Changing a nanobody's interface with an Actinomycetota cyclase

The target is a cyclase from Actinomycetota, possibly a single domain of a larger protein. Its binding site spans a helical surface, a loop and an adjoining strand. The binder is a 122-residue nanobody. All structures and binding outcomes here come from a predictive model, not from measurement.

Target sequence: MSTLLAIRHNVADFSVWRVSYDRAATIRATHGCTADSVFRSAEYPNDVFVTHEFPSHAQASAFVADPQLHKLMEVAGVASAPRFEIFDRA

Starting nanobody: EVQLQASGGGLVQAGGSLRLSCAASGSSIRLYEMAWYRQSPGKERELVAKSWGRVTEYADSVKGRFTISNDAAKNTVDLQMNSLKPEDTAVYYCNAESLVYRDRYGPGDSVWGQGTQVTVSS

This is the structural model for those sequences.
């Protein structure tokens, strides 16, 4: 069974955030992330939508709960409380 | 689930200060947008301040006088209230809104603490 984590939030500066996002590949890999994608709102380019795939719901939940993730998001310039949604593959 | 315990209310003279504290248990405040609300008699509950990490938002009526702060290590969120006015008299409530949403189109799940009374005398 695989799981999709959807993440939505604003960023202060996309280029700065993207550098930090790319550096966070290690924390994603530690939790077993197998794929990720980054999208920008067409109308509001600093409103970003991110997807991560994990083998299981438990791994996605553990990633969301990781204190290091939240610290990295703050440093990256995430400018709103993130919205997380978890979907299991049908 | 997260459970919230608010404290620090009391009676204070106008111009004084109080510090409210909200202790969370059962879950980390990292998973929530934390907030303080207040409700005066005959009025609807209103947002006073909210925070996630370093991101904060304040009601216009309290900007410059109140400061919200969170401490993920202690699992607490505090509201420092300075330059208090009689119109700040209310029951203050701590709130946690889950960052993990179960309703795609709605707000996240909310948890409320017990209220703590703040009374500001003139």
């Amino acid at each position: 069974m695989s799981t999709l984590l959807a993440i939505r939030h604003n960023v202060a500066d996309f280029s700065v955030w993207r550098v930090s996002y790319d550096r966070a590949a290690t924390i994603r890999a530690t939790h077993g992330c197998t794929a990720d994608s980054v999208f920008r709102s067409a109308e509001y380019p600093n409103d970003v939508f991110v997807t991560h795939e994990f083998p299981s719901h438990a791994q996605a939940s553990a990633f969301v709960a990781d204190p290091q993730l939240h610290k990295l998001m703050e440093v990256a310039g995430v400018a709103s409380a993130p919205r997380f949604e978890i979907f299991d593959r049908a | 689930e997260v459970q919230l315990q608010a404290s620090g209310g009391g009676l204070v003279q106008a111009g004084g200060s109080l510090r409210l504290s909200c202790a969370a248990s059962g879950s980390s405040i990292r998973l929530y947008e934390m907030a303080w609300y207040r409700q005066s008699p005959g009025k609807e509950r209103e947002l006073v301040a909210k925070s996630w990490g370093r991101v904060t938002e304040y009601a216009d009526s309290v900007k410059g006088r109140f400061t919200i702060s969170n401490d993920a290590a202690k699992n607490t969120v505090d509201l420092q209230m300075n330059s208090l006015k009689p119109e700040d008299t209310a029951v203050y409530y701590c709130n946690a809104e889950s960052l993990v949403y179960r309703d795609r189109y709605g707000p996240g799940d909310s948890v409320w603490g017990q209220g703590t009374q703040v009374t500001v005398s003139s």

Numbering runs sequentially along each chain, not by an antibody scheme. At the start, the binder's CDR1 loop rests on the helical surface, CDR2 lies over target residues Met73 to Pro82, and CDR3 makes backbone hydrogen bonds to the strand at Arg83 and Phe84. Every swap is made in the binder, and each round is compared with the parent, the best design so far.

Round 1. With W52I and L99S, predicted binding is much weaker, and no reliable pose emerges. In the parent, binder Trp52 covers target Met73, Val78 and Ser80 through Pro82, while Leu99 lies against Ala81, Pro82 and Phe84. Shrinking both probably strips a largely nonpolar patch of its cover. The parent stays.

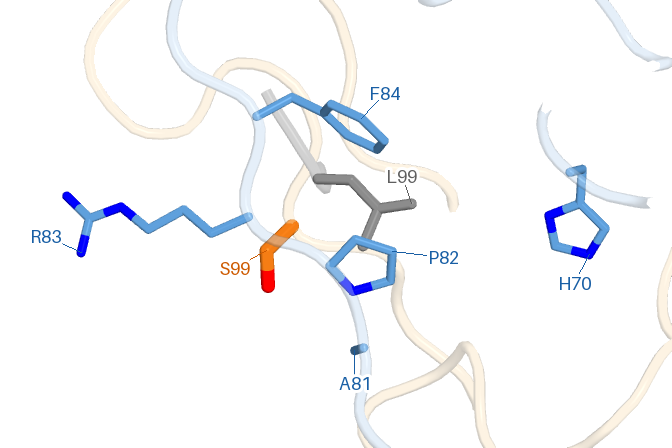
L99S near target Ala81, Pro82 and Phe84, with the old side chain gray, the new one orange and target residues blue. Only one of the repeated predictions is pictured each time, with dashes for its possible hydrogen bonds; some don't hold up in repeat predictions, and the text doesn't count them.

Round 2. R54G with P107E is predicted to be beneficial, and becomes the parent. Binder position 54 gives up its salt bridge to target Glu74, and Trp52 now leans on that glutamate. Position 107 has no persistent contact before or after. Glycine may let CDR2 settle more comfortably, but the contacts do not clearly explain the gain.

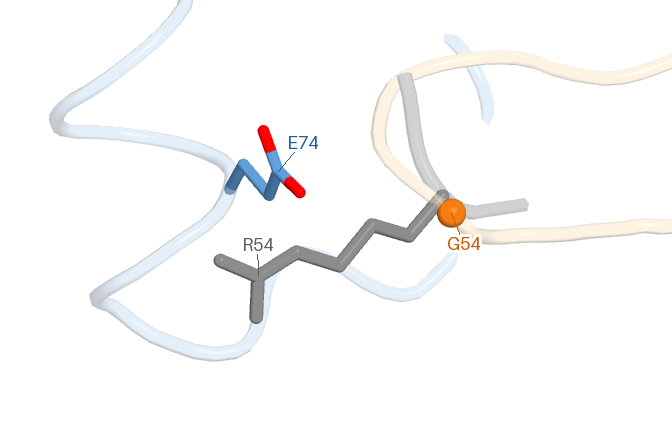
R54G beside target Glu74.

Round 3. R30K and Y105L give what is expected to be a weaker binder, so neither is kept. Lys30 retains the arginine's backbone hydrogen bond to target His70 and its salt bridge to Glu74, trading contact with Lys71 for Pro67. Position 105 has no lasting contact either way. Nothing here obviously accounts for the loss.

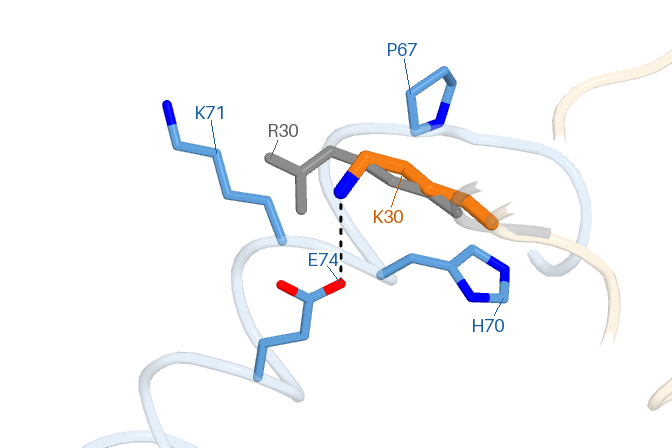
R30K among target Pro67, His70, Lys71 and Glu74.

Round 4. R30E with L99Y is predicted to be strongly deleterious and is dropped, with no dependable pose to inspect. Glu30 would bring a negative charge to where the arginine pairs with target Glu74. Tyr99 may be too bulky for the leucine's place against Ala81, Pro82 and Phe84. Either could be responsible.

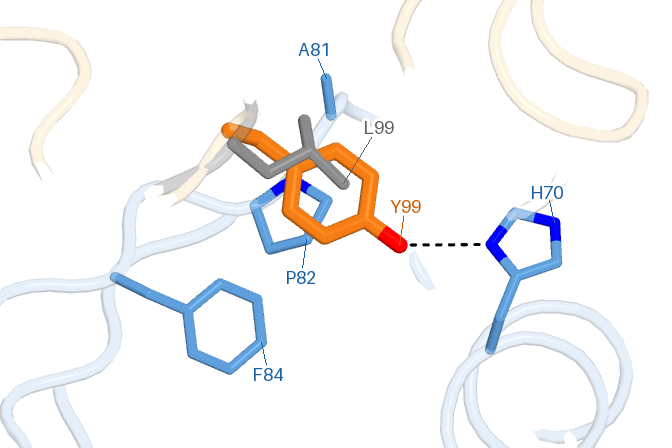
L99Y near target Ala81, Pro82 and Phe84.

Round 5. After W52D and V55H, predicted binding is far weaker, and the model cannot place the nanobody with confidence. Aspartate replaces a broad ring with a small charged group near target Val78, Pro82 and the acidic Glu74, a likely mismatch. Histidine removes the valine that rests on Ala79. The parent is unchanged.

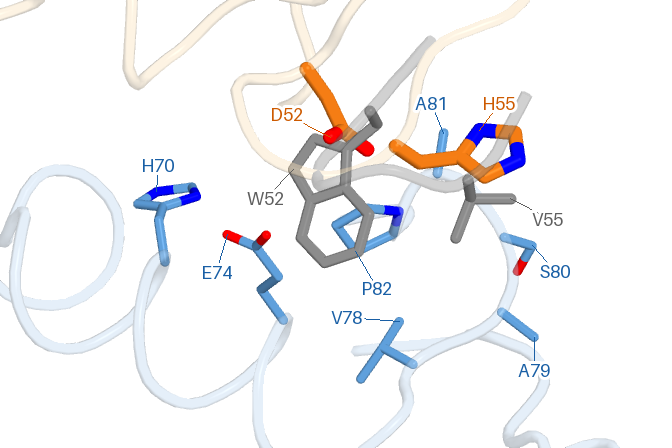
W52D and V55H along target Glu74 and Val78 through Pro82.

Round 6. L31Y with W52Y is expected to make a much weaker binder and is discarded. Of the leucine's partners, target Ala65, Pro67 and His70, Tyr31 keeps only His70. Tyr52 hydrogen-bonds to His70 and still covers Ala81 and Pro82, but leaves Met73, Glu74, Val78 and Ser80. A smaller aromatic ring apparently cannot match tryptophan's reach, though the swap at 31 may share the blame.

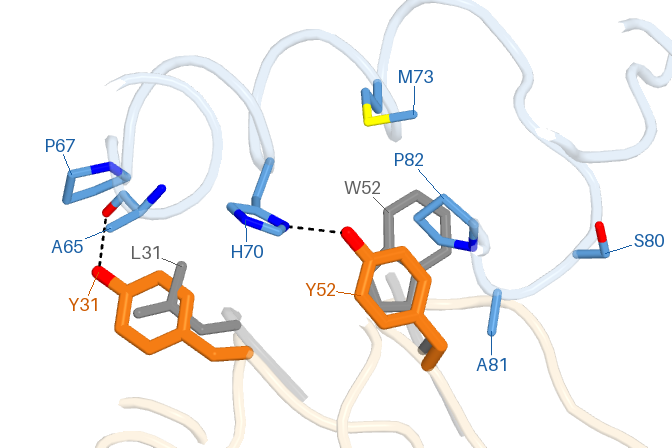
W52Y and L31Y with target Ala65, Pro67, His70, Met73, Ala81 and Pro82.

Round 7. V100M and G106D together are predicted to be neutral, and the parent stands. Met100 keeps the valine's contacts with target Val64 and Phe84 and extends to Glu85 and Ile86. Asp106 loses the glycine's faint contact with Arg83. A longer side chain touches more of the strand here without any net gain.

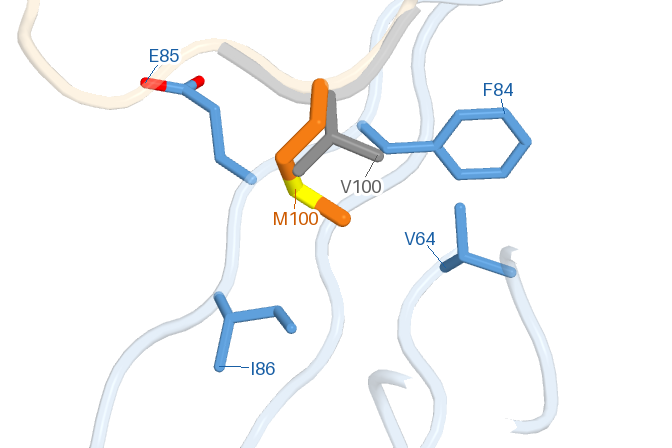
V100M against target Val64, Phe84, Glu85 and Ile86.

Round 8. Predicted binding is weaker with L31N and G106V, which are set aside. Asn31 exchanges the leucine's packing on the target helix for hydrogen bonds to His70 and the Ala65 backbone. Val106 makes no regular contact. Polar bonds must displace water to form, so they may not repay the lost nonpolar contact.

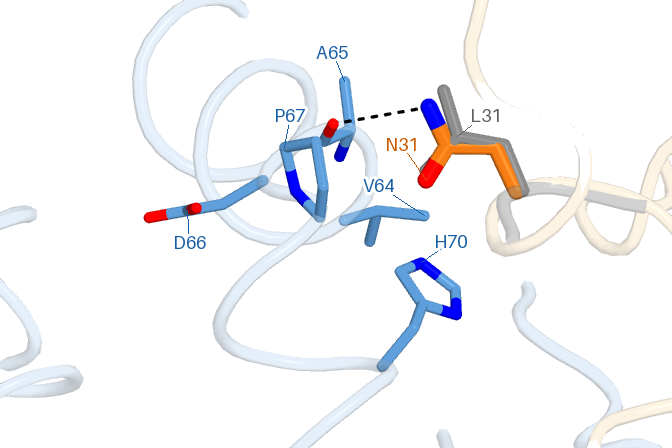
L31N beside target Ala65, Pro67 and His70.

Round 9. R30N plus R102D is expected to be a stronger binder and takes over as parent. Asn30 loses the salt bridge to target Glu74 but escapes the like charge of Lys71, and sits against His70. Asp102 hydrogen-bonds to and rests on His57, where the arginine had no stable partner. Binder Tyr101 gains a backbone bond to Ile86 and contact with Phe87, while Leu31 and Trp52 shed some packing. The longer pairing of CDR3 with the strand plausibly helps, though neither swap is tested alone.

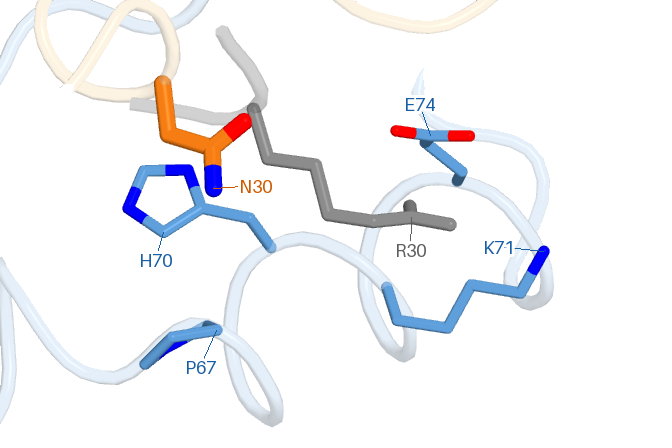
R30N among target Pro67, His70, Lys71 and Glu74.

Round 10. G53H with D102V makes predicted binding much weaker, so the parent stays. Binder His53 gains contact with target His70 and a hydrogen bond to Glu74. Val102, however, leaves His57 for Ile86, and its neighbors loosen: Tyr101 loses Phe87, and Asp103 no longer packs against Ile86 or Phe87. This suggests that Asp102 helps hold CDR3 along the strand.

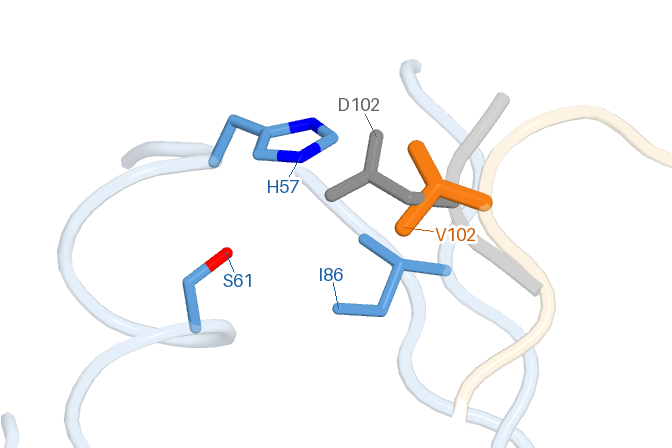
D102V near target His57, Ser61 and Ile86.

Round 11. Y101R and D102R are predicted to be deleterious and are not retained. Arg101 sits by the like charge of target Arg83, losing the tyrosine's contacts with Glu85 and Phe87 and its backbone bond to Ile86. The restored Arg102 does not engage His57, and binder Asp103 also lets go of Ile86. The strand pairing shortens, probably at a cost.

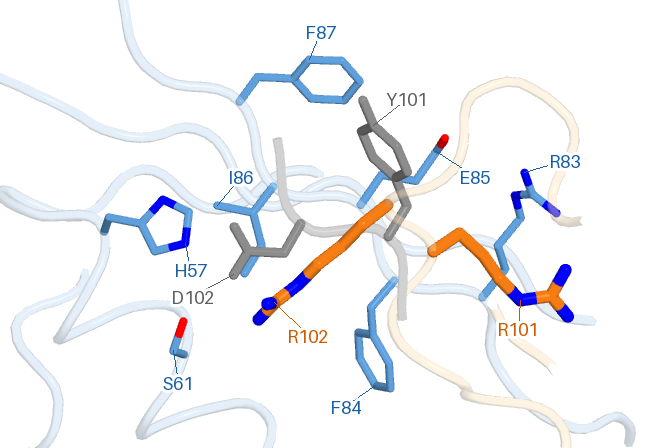
Y101R and D102R with target His57 and Arg83 through Phe87.

Round 12. D103N with R104K yields what is expected to be a weaker binder, and the parent remains. Asn103 avoids the like charge of target Asp88, but loses the hydrogen bond to its backbone and the packing on Ile86. Lys104 still touches His57, without the arginine's hydrogen bond there or its salt bridge to Asp88. Even conservative swaps seem to disturb this polar network.

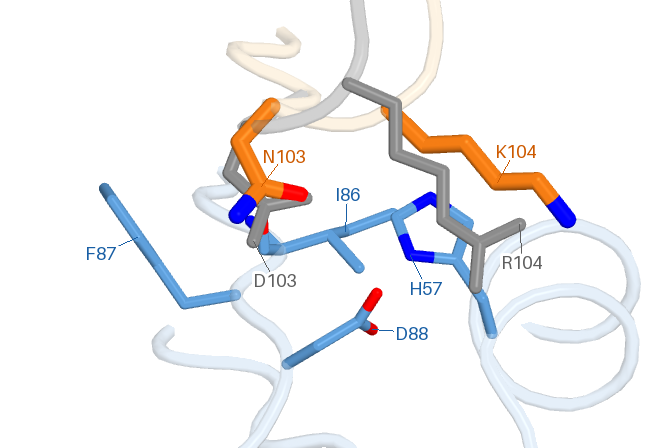
D103N and R104K with target His57, Ile86, Phe87 and Asp88.

Round 13. The prediction for W52R with Y101H is strongly deleterious, with no credible pose, and both are dropped. Arginine puts a flexible, charged chain where tryptophan covers target Val78, Ala81 and Pro82. Histidine offers a smaller ring than the tyrosine lying on Glu85 and Phe87. Lost packing at either place could explain the result.

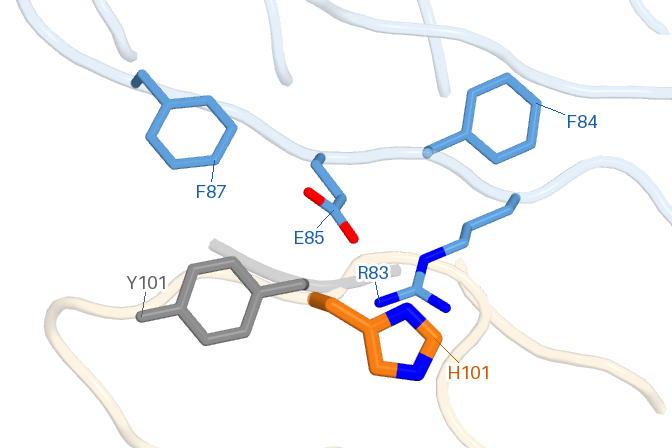
Y101H near target Arg83, Phe84, Glu85 and Phe87.

Round 14. With G53D and V100L, predicted binding is weaker, and the parent is kept. Asp53 presses a negative charge against target Glu74, which the glycine only grazes. Leu100 keeps Phe84 and adds Ile86. Since a larger residue at 100 appeared tolerable in round 7, charge repulsion is the likelier cause.

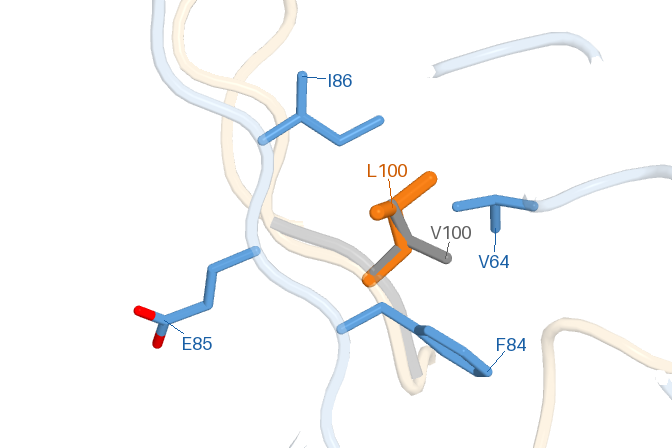
V100L near target Val64, Phe84 and Ile86.

Round 15. G53F with Y101E is expected to be a far weaker binder and is not carried on. Phe53 touches target His70, while binder Trp52 slips off Val78. Glu101 keeps the backbone bonds and forms a salt bridge with Arg83, but loses Phe87 and lies close to the like-charged Glu85. With opposite charges flanking it on the strand, position 101 may suit an uncharged ring best.

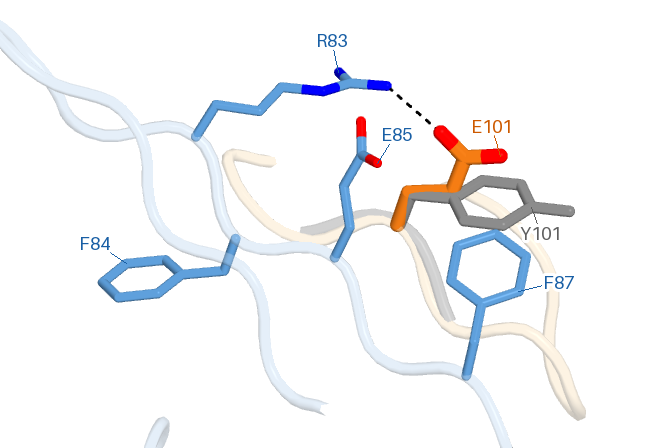
Y101E with target Arg83, Phe84, Glu85 and Phe87.

Round 16. Predicted binding is stronger with G53L and D109P, giving a new parent. Leu53 fills the space against target His70 and Glu74. Binder Asn30 gains a hydrogen bond to His70, Trp52 regains Met73, and Leu99 regains Ala81. Leucine may fit where rings or an acid do not, although those came with other swaps. Position 109 has no sustained contact before or after, but proline could help by stiffening CDR3.

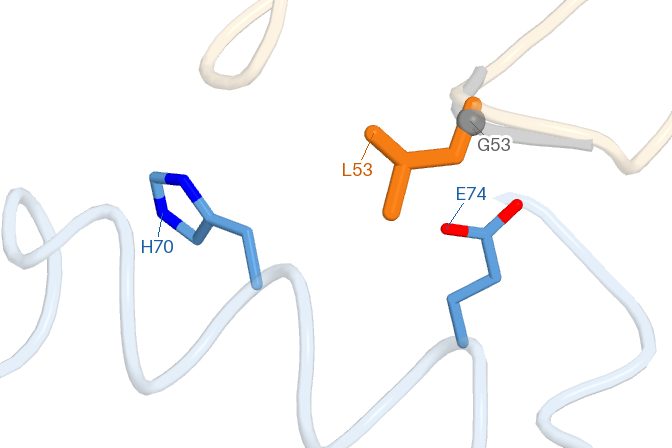
G53L against target His70 and Glu74.

Round 17. G54R with Y101R is predicted to be deleterious, leaving the parent in place. Arg54 recovers its salt bridge to target Glu74. Arg101 keeps its backbone bonds, but loses Phe87 and again approaches Arg83, whose salt bridge with binder Glu107 disappears. Competing positive charge is a plausible cause, and the restored bridge at 54 does not rescue the pair.

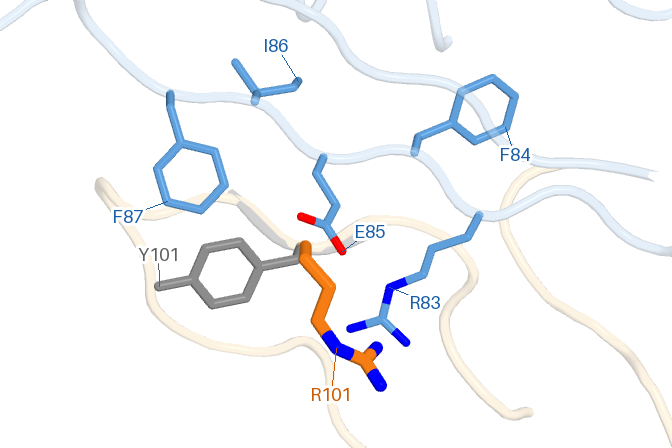
Y101R along target Arg83 through Phe87.

Round 18. For N30D with D103H, predicted binding is much weaker, and neither is adopted. Asp30 keeps the asparagine's contacts with target His70. His103 retains the backbone bond to Ile86 and adds a hydrogen bond to Asp88, but stops packing on Ile86. These modest changes do not explain so large a drop.

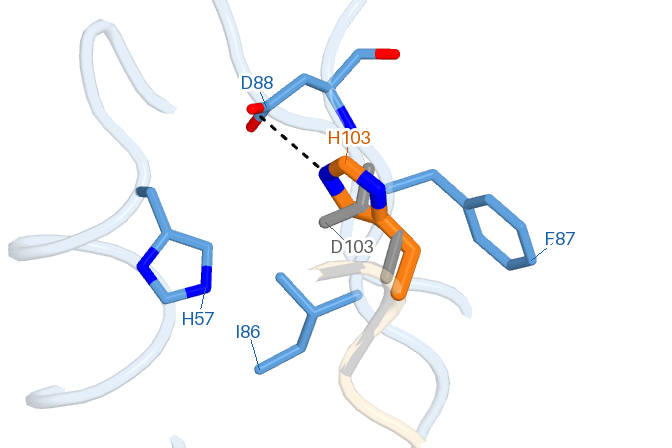
D103H near target His57, Ile86, Phe87 and Asp88.

The best design is the parent from round 16, carrying R30N, G53L, R54G, R102D, P107E and D109P. It is expected to be a much stronger binder than the start, and its interface is modelled with confidence.

Final nanobody: EVQLQASGGGLVQAGGSLRLSCAASGSSINLYEMAWYRQSPGKERELVAKSWLGVTEYADSVKGRFTISNDAAKNTVDLQMNSLKPEDTAVYYCNAESLVYDDRYGEGPSVWGQGTQVTVSS

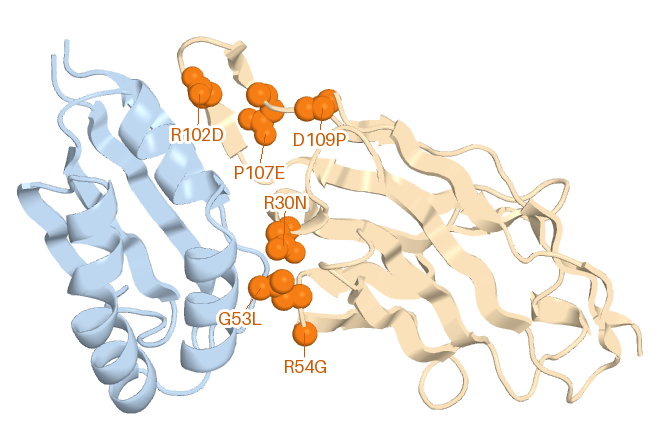
The final complex, with the target pale blue, the binder pale orange and side chains that differ from the start as orange spheres.

The predictions favor nonpolar cover over the target's helices and loop: Trp52 on Met73, Val78, Ala81 and Pro82, Leu99 on Ala81 and Pro82, Leu31 on Val64, and Val55 on Ala79 and Ser80. Near target His70 and Glu74, they favor uncharged binder residues: a hydrogen-bonding Asn30, an aliphatic Leu53 and a minimal Gly54.

Along the strand, they favor CDR3 backbone pairing with target Phe84 and Ile86, a nonpolar residue at binder position 100, and the ring of Tyr101 over Glu85 and Phe87. Polar binder residues complete the interface, with Asp102 and Arg104 at target His57, Asp103 and Arg104 at Asp88, and Glu107 at Arg83.

Because every swap comes in a pair, individual preferences remain inferences. The predictions argue against replacing the binder's Trp52, Leu99 or Leu31, putting a charge at 101, placing acids at 30, 52 or 53 near target Glu74, or disturbing binder residues 102 to 104.